The target was the putative Fis-like DNA-binding protein from Gammaproteobacteria.

Target sequence: MKHPVTTGQESSAETQTLRDSVELAMNNYFEHLDGQDVNEVYQMVMSEVEAPLLEVVMRYTRDNQTKASQVLGLNRGTLRKKLKQYGLL

Starting antibody Fv, numbered sequentially along each chain: VH: EVQLVESGGGLIQPGGSLRLSCAASGLDLRIQQMHWVRQAPGKGLEWVSVLFPLLTTGYADSVKGRFTISRNNSKNTLYLQMNSLRAEDTAIYYCARGHRMGLNSWGQGTLVTVSS VL: DIQMTQSPSSVSASVGDRVTITCRASQGISDYLAWYQQKPGKAPQLLIYAADFLASGVPPRFSGSGSGTDFTLTITSLQPEDFASYYCQQLYDTYSSTFGGGTKVEIK

Computed backbone of the complex, before any changes:
Amino acid sequence: MKHPVTTGQESSAETQTLRDSVELAMNNYFEHLDGQDVNEVYQMVMSEVEAPLLEVVMRYTRDNQTKASQVLGLNRGTLRKKLKQYGLL
Amino acid sequence: EVQLVESGGGLIQPGGSLRLSCAASGLDLRIQQMHWVRQAPGKGLEWVSVLFPLLTTGYADSVKGRFTISRNNSKNTLYLQMNSLRAEDTAIYYCARGHRMGLNSWGQGTLVTVSS
Amino acid sequence: DIQMTQSPSSVSASVGDRVTITCRASQGISDYLAWYQQKPGKAPQLLIYAADFLASGVPPRFSGSGSGTDFTLTITSLQPEDFASYYCQQLYDTYSSTFGGGTKVEIK
């Protein structure tokens, strides 16, 4: 088993929520640990959600940071910091 | 300043093994989507592999079962373990950071030559 | 795998020319398409992301267009530094990405 999830999530898509996707990813993560310390999981998981959120909103707003910050409910300084963190700036 | 520095390339016989390293600075590999891309001499780019923050992976069909991508968070270093090497694996190997829309940071590459 | 067919494989052009490079995907990939420029002996550099967004520092003479299966990179007034190889890449399937075959832009 090498490839747990493909593009666009498969089958029963109408029943698959964001919550379901996170749960599936986390179950898969814990099942495939190879003796590594289980730490720092919060940041890894949040980044897997936050990065695509920022990607989509930046495209929606055509890279307009002021509008993107309004859409996201973040101040502009916080948005810029997150964009830089993920290499989106 | 983001920097990615590949190492571990060299000359190896067919059937041999080699591990490439990509030392990262200016970014945290725990939260990055990381890729390996290769380029045979005089040829185009070929995508090789991806590693996501939660350690899920993807591989090109040409390398599945032979290559393994991994990382060491404490060393902030990405790896490509290459086994059962073949002449067609001869290439410059680049590591890259990006996201679903593009790879925006690249190393300068390390040459792997597979020859008898 | 999603096949990316890039054309032409090479172009001879003069400074000031308009150059158009196309990339076709074997299935719909939305706008998950990147363009790269590569000069001899150097790593590729991201030029266009999400089909039509300019990467940081890229001059406005470069533009990308398209969505779905058909994508175009255009250089509206070719400069000496633009003689390089160009590649498209689909990132729609994040577990199995693919590049186009490349286009070498040469001085006429």

Every structure and every judgment of binding below came from prediction, and none was tested by experiment.

## Design 1: VL 95

The replacement VL Y95G left the score about level with that of the starting design, which remained the parent. In CDR-L3, the tyrosine had rested against target H3 and V5. Glycine made no lasting contact, while VH R30 gained one with target M44. The ring's hold on the target's N-terminus therefore seemed dispensable.

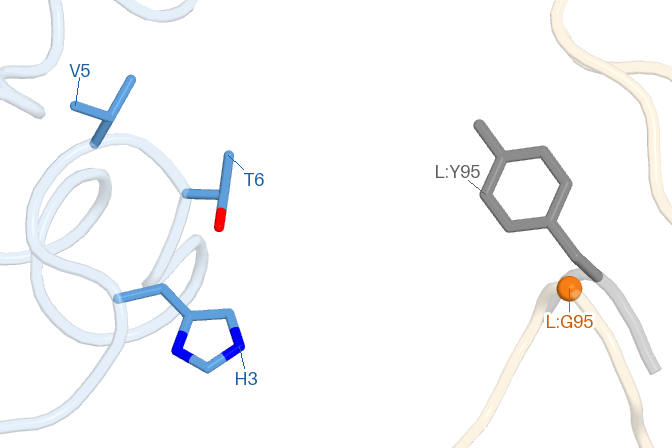
VL Y95G is shown near target H3, V5 and T6, with the old side chain in gray, the new in orange and target residues in blue. Only one of the repeated predictions is pictured each time, with dashes for its possible hydrogen bonds; a bond that most other predictions lack is treated as absent in the text.

## Design 2: VH 30 and VL 53

With VH R30K and VL F53Y, the design was comparable to the parent, and neither replacement was kept. In CDR-H1, lysine gave up arginine's salt bridge to target E40 but still touched it and hydrogen-bonded to Q43. In CDR-L2, tyrosine retained the contacts with target R62 and D63 but lost R59, as did VL D31.

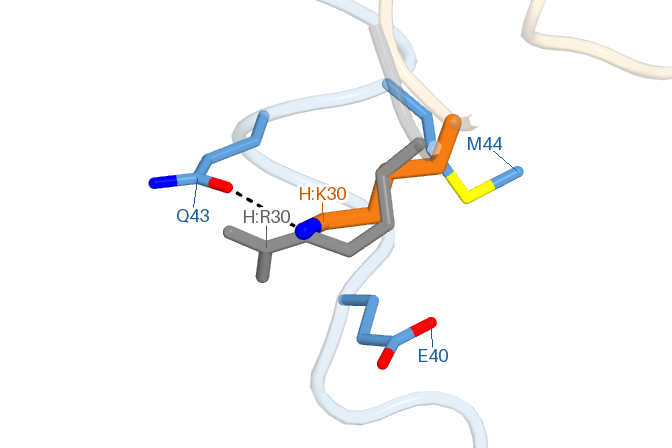
VH R30K is shown with target E40, Q43 and M44.

## Design 3: VH 58 and VL 93

Combining VH G58L with VL D93G made no appreciable difference to the score, so the parent stood. Neither residue at VH 58, in CDR-H2, engaged the target, and VL D93 in CDR-L3 had only grazed target T7. VL D31 stopped packing against target R59, but the replaced positions had little direct contact to lose.

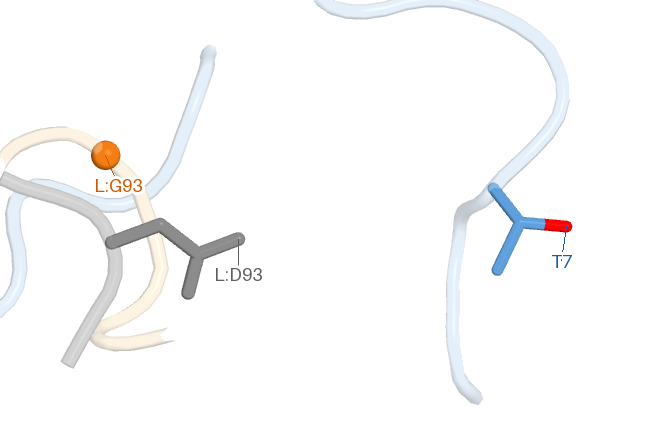
VL D93G is shown beside target T7.

## Design 4: VH 30 and VH 55

VH R30L with VH L55E was superior by the score and became the parent. Leucine at 30 exchanged the salt bridge to target E40 for packing against E40, Q43 and M44, where the methionine and the carbon stems of the polar residues could suit a nonpolar partner. In CDR-H2, the old leucine had leaned on target Y29, whereas glutamate only brushed Y29 and Q36. Neighboring VH L54 lost target M44 but gained a backbone hydrogen bond to E48. Either replacement could have supplied the benefit.

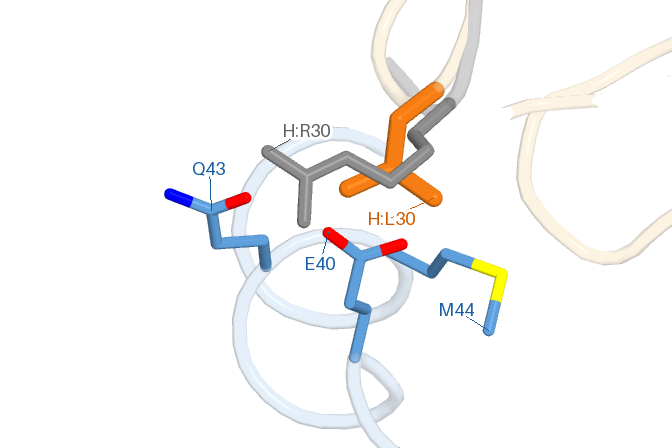
VH R30L is shown with target E40, Q43 and M44.

## Design 5: VH 52 and VH 101

The pair VH F52H and VH M101F proved inferior and was discarded. In CDR-H3, phenylalanine added target E55 to methionine's contact with R59. At 52, in CDR-H2, both rings scarcely reached target E48. VH L54 regained target M44 and VH D28 bonded to Q43, but L54 lost both its packing and its hydrogen bond with E48, which may have outweighed the gains.

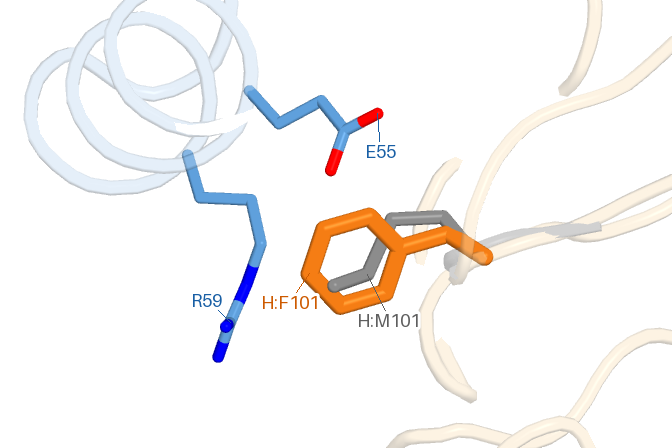
VH M101F is shown with target E55 and R59.

## Design 6: VH 32 and VH 99

VH Q32N and VH H99G together scored much like the parent and were not retained. In CDR-H1, the shorter amide preserved the hydrogen bond to the backbone of target Q85. In CDR-H3, glycine lost histidine's contacts with target E55 and L88, but VH M101 took up L88, perhaps compensating. The VH L54 bond to target E48 also disappeared, so losing it did not always lower the score.

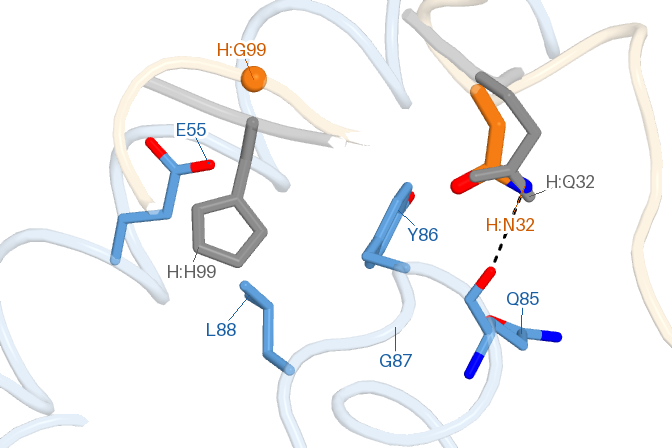
VH H99G and Q32N are shown with target E55, Q85, Y86, G87 and L88.

## Design 7: VH 31 and VL 52

By the score, VH I31L with VL D52E was greatly inferior, and the parent was kept. Isoleucine in CDR-H1 had fitted against target Q43, S47, Q85 and Y86; leucine missed Y86. The longer acid in CDR-L2 still formed a salt bridge with target R62. VH L54 lost its bond to target E48, and VH M101 lost R59. Isoleucine's branching close to the backbone may have mattered, although the longer acid could also have disturbed the fit.

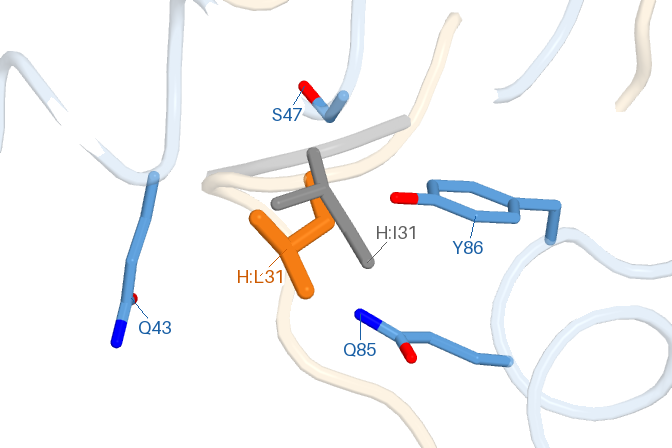
VH I31L is shown with target Q43, S47, Q85 and Y86.

## Design 8: VH 30 and VH 55

Introducing VH L30R and VH E55V gave an inferior design, which was set aside. Arginine restored the salt bridge to target E40 and touched Q43, but lacked leucine's contact with M44. Valine, like glutamate, only skimmed target Y29, and it missed Q36. As in design 4, the salt bridge did not appear to make up for what the leucine and glutamate offered together.

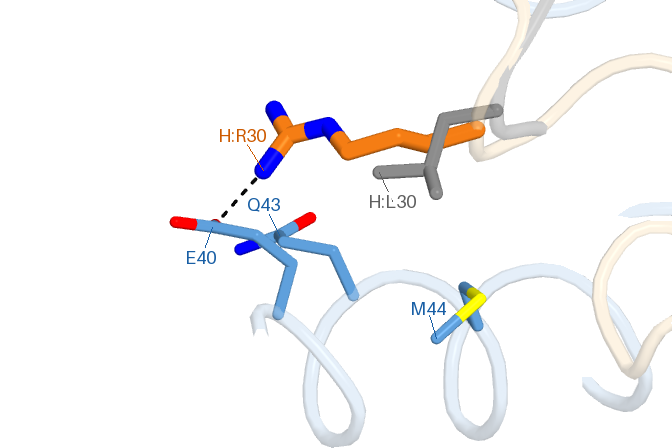
VH L30R is shown with target E40, Q43 and M44.

## Design 9: VH 55 and VL 49

VH E55A paired with VL Y49Q was far inferior to the parent and was dropped. Alanine lost the faint contacts with target Y29 and Q36. The framework tyrosine had hydrogen-bonded to target D63, whereas the shorter, more flexible glutamine found no stable partner. VL F53 also lost target R59, and VH L54 its bond to E48. The tyrosine may have steadied this edge of the interface, though its effect was not isolated.

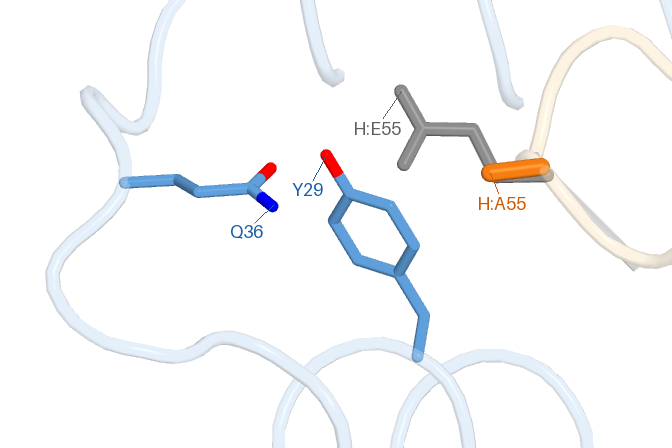
VH E55A is shown with target Y29 and Q36.

## Design 10: VH 100 and VH 102

The CDR-H3 replacements VH R100I and G102R produced a superior score and were carried forward. The old arginine had hardly reached target E55, and glycine had made no steady contact. Now isoleucine packed against that glutamate, the backbones of VH I100 and M101 hydrogen-bonded to it, and VH R102 formed a salt bridge with it. VL Y32 and L91 also picked up target K2. Together, the replacements appeared to arrange the loop better around the target's carboxylate.

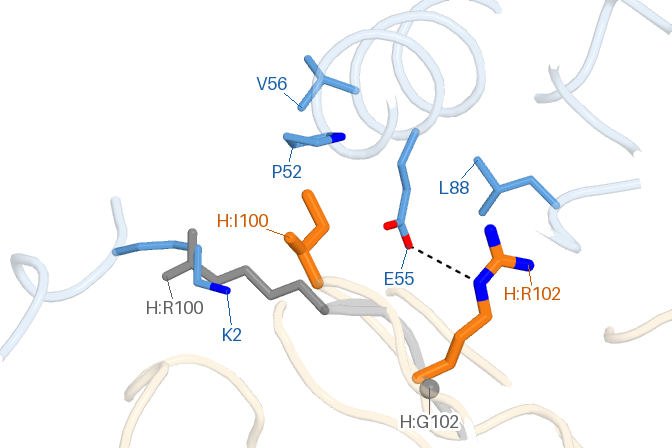
VH R100I and G102R are shown with target K2, P52, E55, V56 and L88.

## Design 11: VH 32 and VL 32

A design carrying VH Q32Y and VL Y32K scored as markedly inferior and was rejected. In the parent, the glutamine had bonded to the backbone of target Q85, and the CDR-L1 tyrosine had lain against target K2. No reliable binding arrangement was predicted for the variant, so crowding by the new ring and repulsion between lysines were only conjectures.

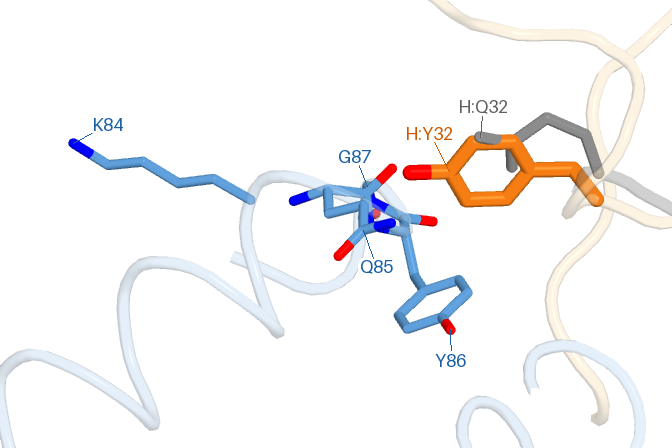
VH Q32Y, laid onto the parent's pose, is shown with target K84, Q85, Y86 and G87.

## Design 12: VH 101

On its own, VH M101F was superior by the score, and this design became the parent. Phenylalanine packed against target E55 and R59, as methionine had, but without the backbone bond to E55. The VH R102 salt bridge also vanished, along with hydrogen bonds from VH H99 to target Y86 and VL L91 to target K2. These losses did not explain the improvement, though a flat, rigid ring may have fitted the two long side chains better. The contrast with design 5 suggested that F52H, or the earlier CDR-H3 sequence, had hidden the benefit.

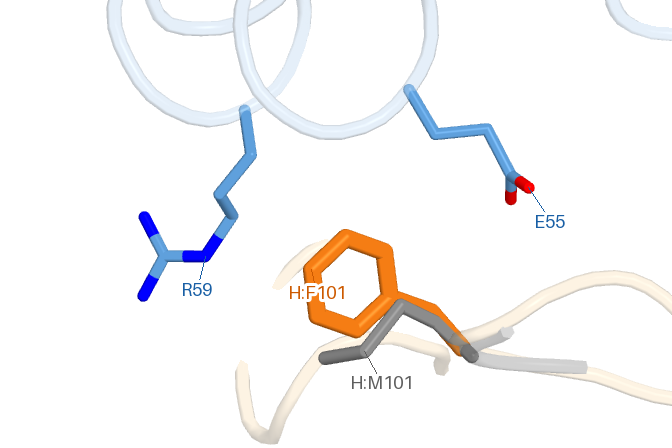
VH M101F is shown with target E55 and R59.

## Design 13: VH 32 and VH 104

The score placed VH Q32F with VH N104L as inferior, leaving the parent unchanged. Phenylalanine packed on target Y86, which glutamine had only grazed in this parent. In CDR-H3, however, leucine could not reproduce asparagine's hydrogen bond to the backbone of target G87. Although VH R102 recovered its salt bridge, VH I31 lost target Q85, and VH P53 and L54 lost M44. Amides seemed better suited than hydrophobic groups to this stretch of target backbone.

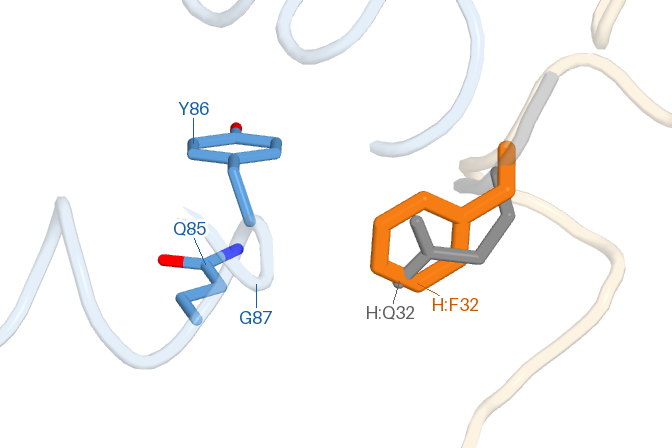
VH Q32F is shown with target Q85, Y86 and G87.

## Design 14: VH 53 and VL 93

VH P53E and VL D93E yielded a design on a par with the parent, and it was not adopted. In CDR-H2, glutamate kept proline's contacts with target M44 and E48 and added S47, but brought a negative charge close to E48. VL E93 just reached target K2 and H3. VH E55 gained target M44, and VH H99 bonded to Y86. Repulsion may have offset these additions.

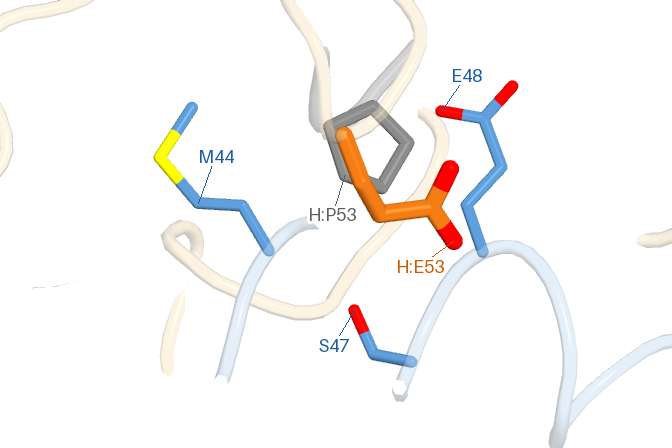
VH P53E is shown with target M44, S47 and E48.

## Design 15: VH 30

The single replacement VH L30F was inferior by the score and was not kept. Phenylalanine touched the same target residues as leucine, E40, Q43 and M44, while VH L54 lost its backbone bond to E48. The larger ring thus reached no new partner and may have unsettled the adjacent loop.

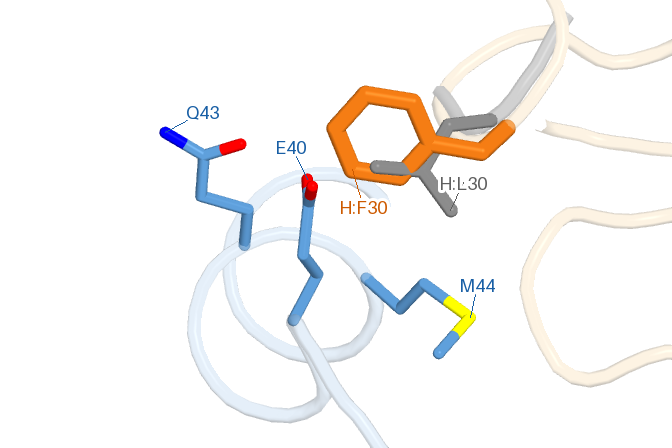
VH L30F is shown with target E40, Q43 and M44.

## Design 16: VL 32 and VL 94

With VL Y32R and VL T94I, the score was inferior, and the parent remained. Neither the CDR-L1 nor the CDR-L3 position held a persistent target contact before or after replacement, so the contacts offered no explanation.

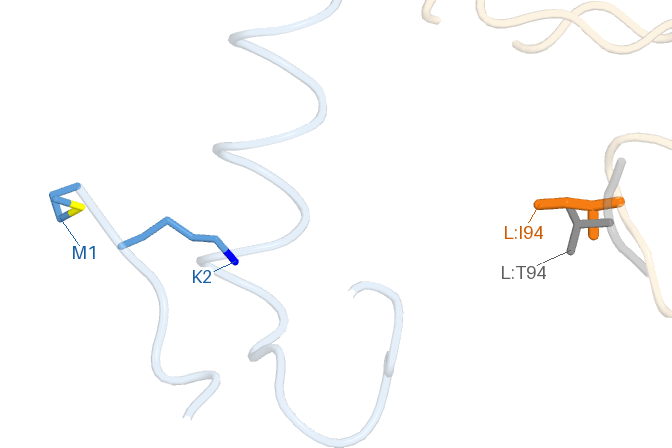
VL T94I is shown near target M1 and K2.

## Design 17: VL 32 and VL 92

VL Y32F combined with VL Y92R was inferior to the parent and was passed over. Position 32 stayed clear of the target, and arginine in CDR-L3 lost only tyrosine's slight touch on target E10. So small a change hardly accounted for the result; the tyrosines may have helped to shape the binder's own loops.

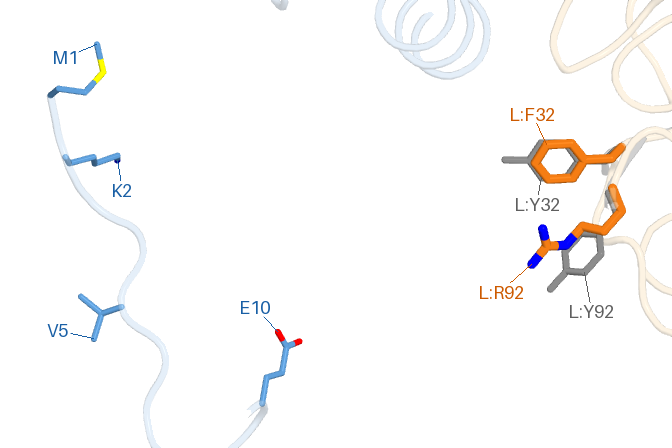
VL Y92R and Y32F are shown near target M1, K2, V5 and E10.

## Design 18: VH 52 and VH 100

VH F52I with VH I100P was sharply inferior and did not displace the parent. Position 52 still only brushed target E48. Proline packed against target E55 but, lacking a backbone NH, could not donate isoleucine's hydrogen bond. The binder shifted: VH L54 left target E48, VH H99 moved from E55 to Y86, and VH R102 regained its salt bridge. The missing donor was a plausible cause, although F52I may have contributed.

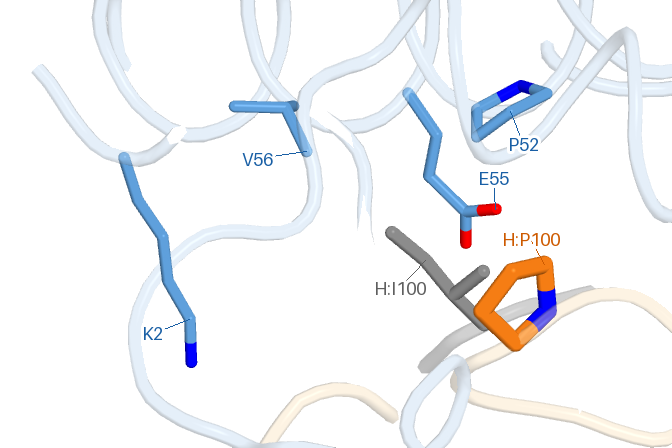
VH I100P is shown with target K2, P52, E55 and V56.

## The resulting binder

Design 12 was the best overall, far superior to the start by the score and with a confidently predicted interface. It carried VH R30L, L55E, R100I, M101F and G102R.

Final sequence: VH: EVQLVESGGGLIQPGGSLRLSCAASGLDLLIQQMHWVRQAPGKGLEWVSVLFPLETTGYADSVKGRFTISRNNSKNTLYLQMNSLRAEDTAIYYCARGHIFRLNSWGQGTLVTVSS VL: DIQMTQSPSSVSASVGDRVTITCRASQGISDYLAWYQQKPGKAPQLLIYAADFLASGVPPRFSGSGSGTDFTLTITSLQPEDFASYYCQQLYDTYSSTFGGGTKVEIK

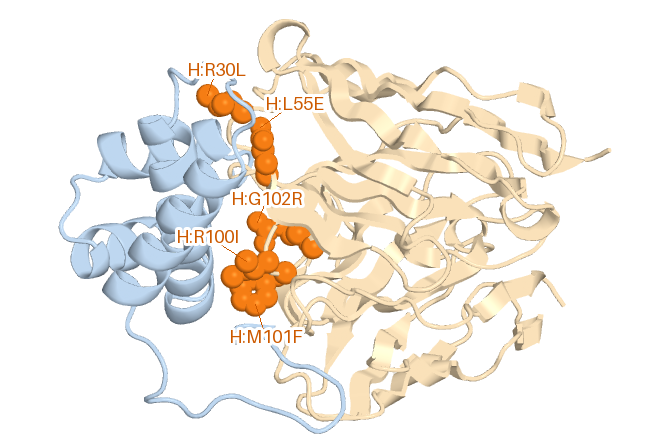
The whole complex is shown with the target in pale blue, the binder in pale orange and the replaced side chains as orange spheres.

## What the target favored

The predictions favored aliphatic side chains against the target's helices: leucine at VH 30 on target E40, Q43 and M44; isoleucine at VH 31 on S47, Q85 and Y86; and leucine at VH 54 on M26, Y29, M44, V45 and E48. Glutamate at VH 55 accompanied this arrangement.

Around target E55 and R59, they favored a backbone donor at VH 100, supplied by isoleucine, and phenylalanine at VH 101. VH R102 came with the isoleucine, but its salt bridge was not required. Polar partners completed the modelled interface: VH N104 for the backbone of target G87, VL D31 for R59, VL D52 for R62 and VL Y49 for D63, with the ring of VL F53 lying against R59, R62 and D63.

The predictions disfavored phenylalanine at VH 30. With less certainty, because the replacements came in pairs, they also weighed against leucine at VH 31, aromatics at VH 32, proline at VH 100, and the loss of VH F52, VH N104, VL Y32 or VL Y49. Close fit and preserved backbone hydrogen bonds appeared a better guide to predicted binding than added bulk or salt bridges.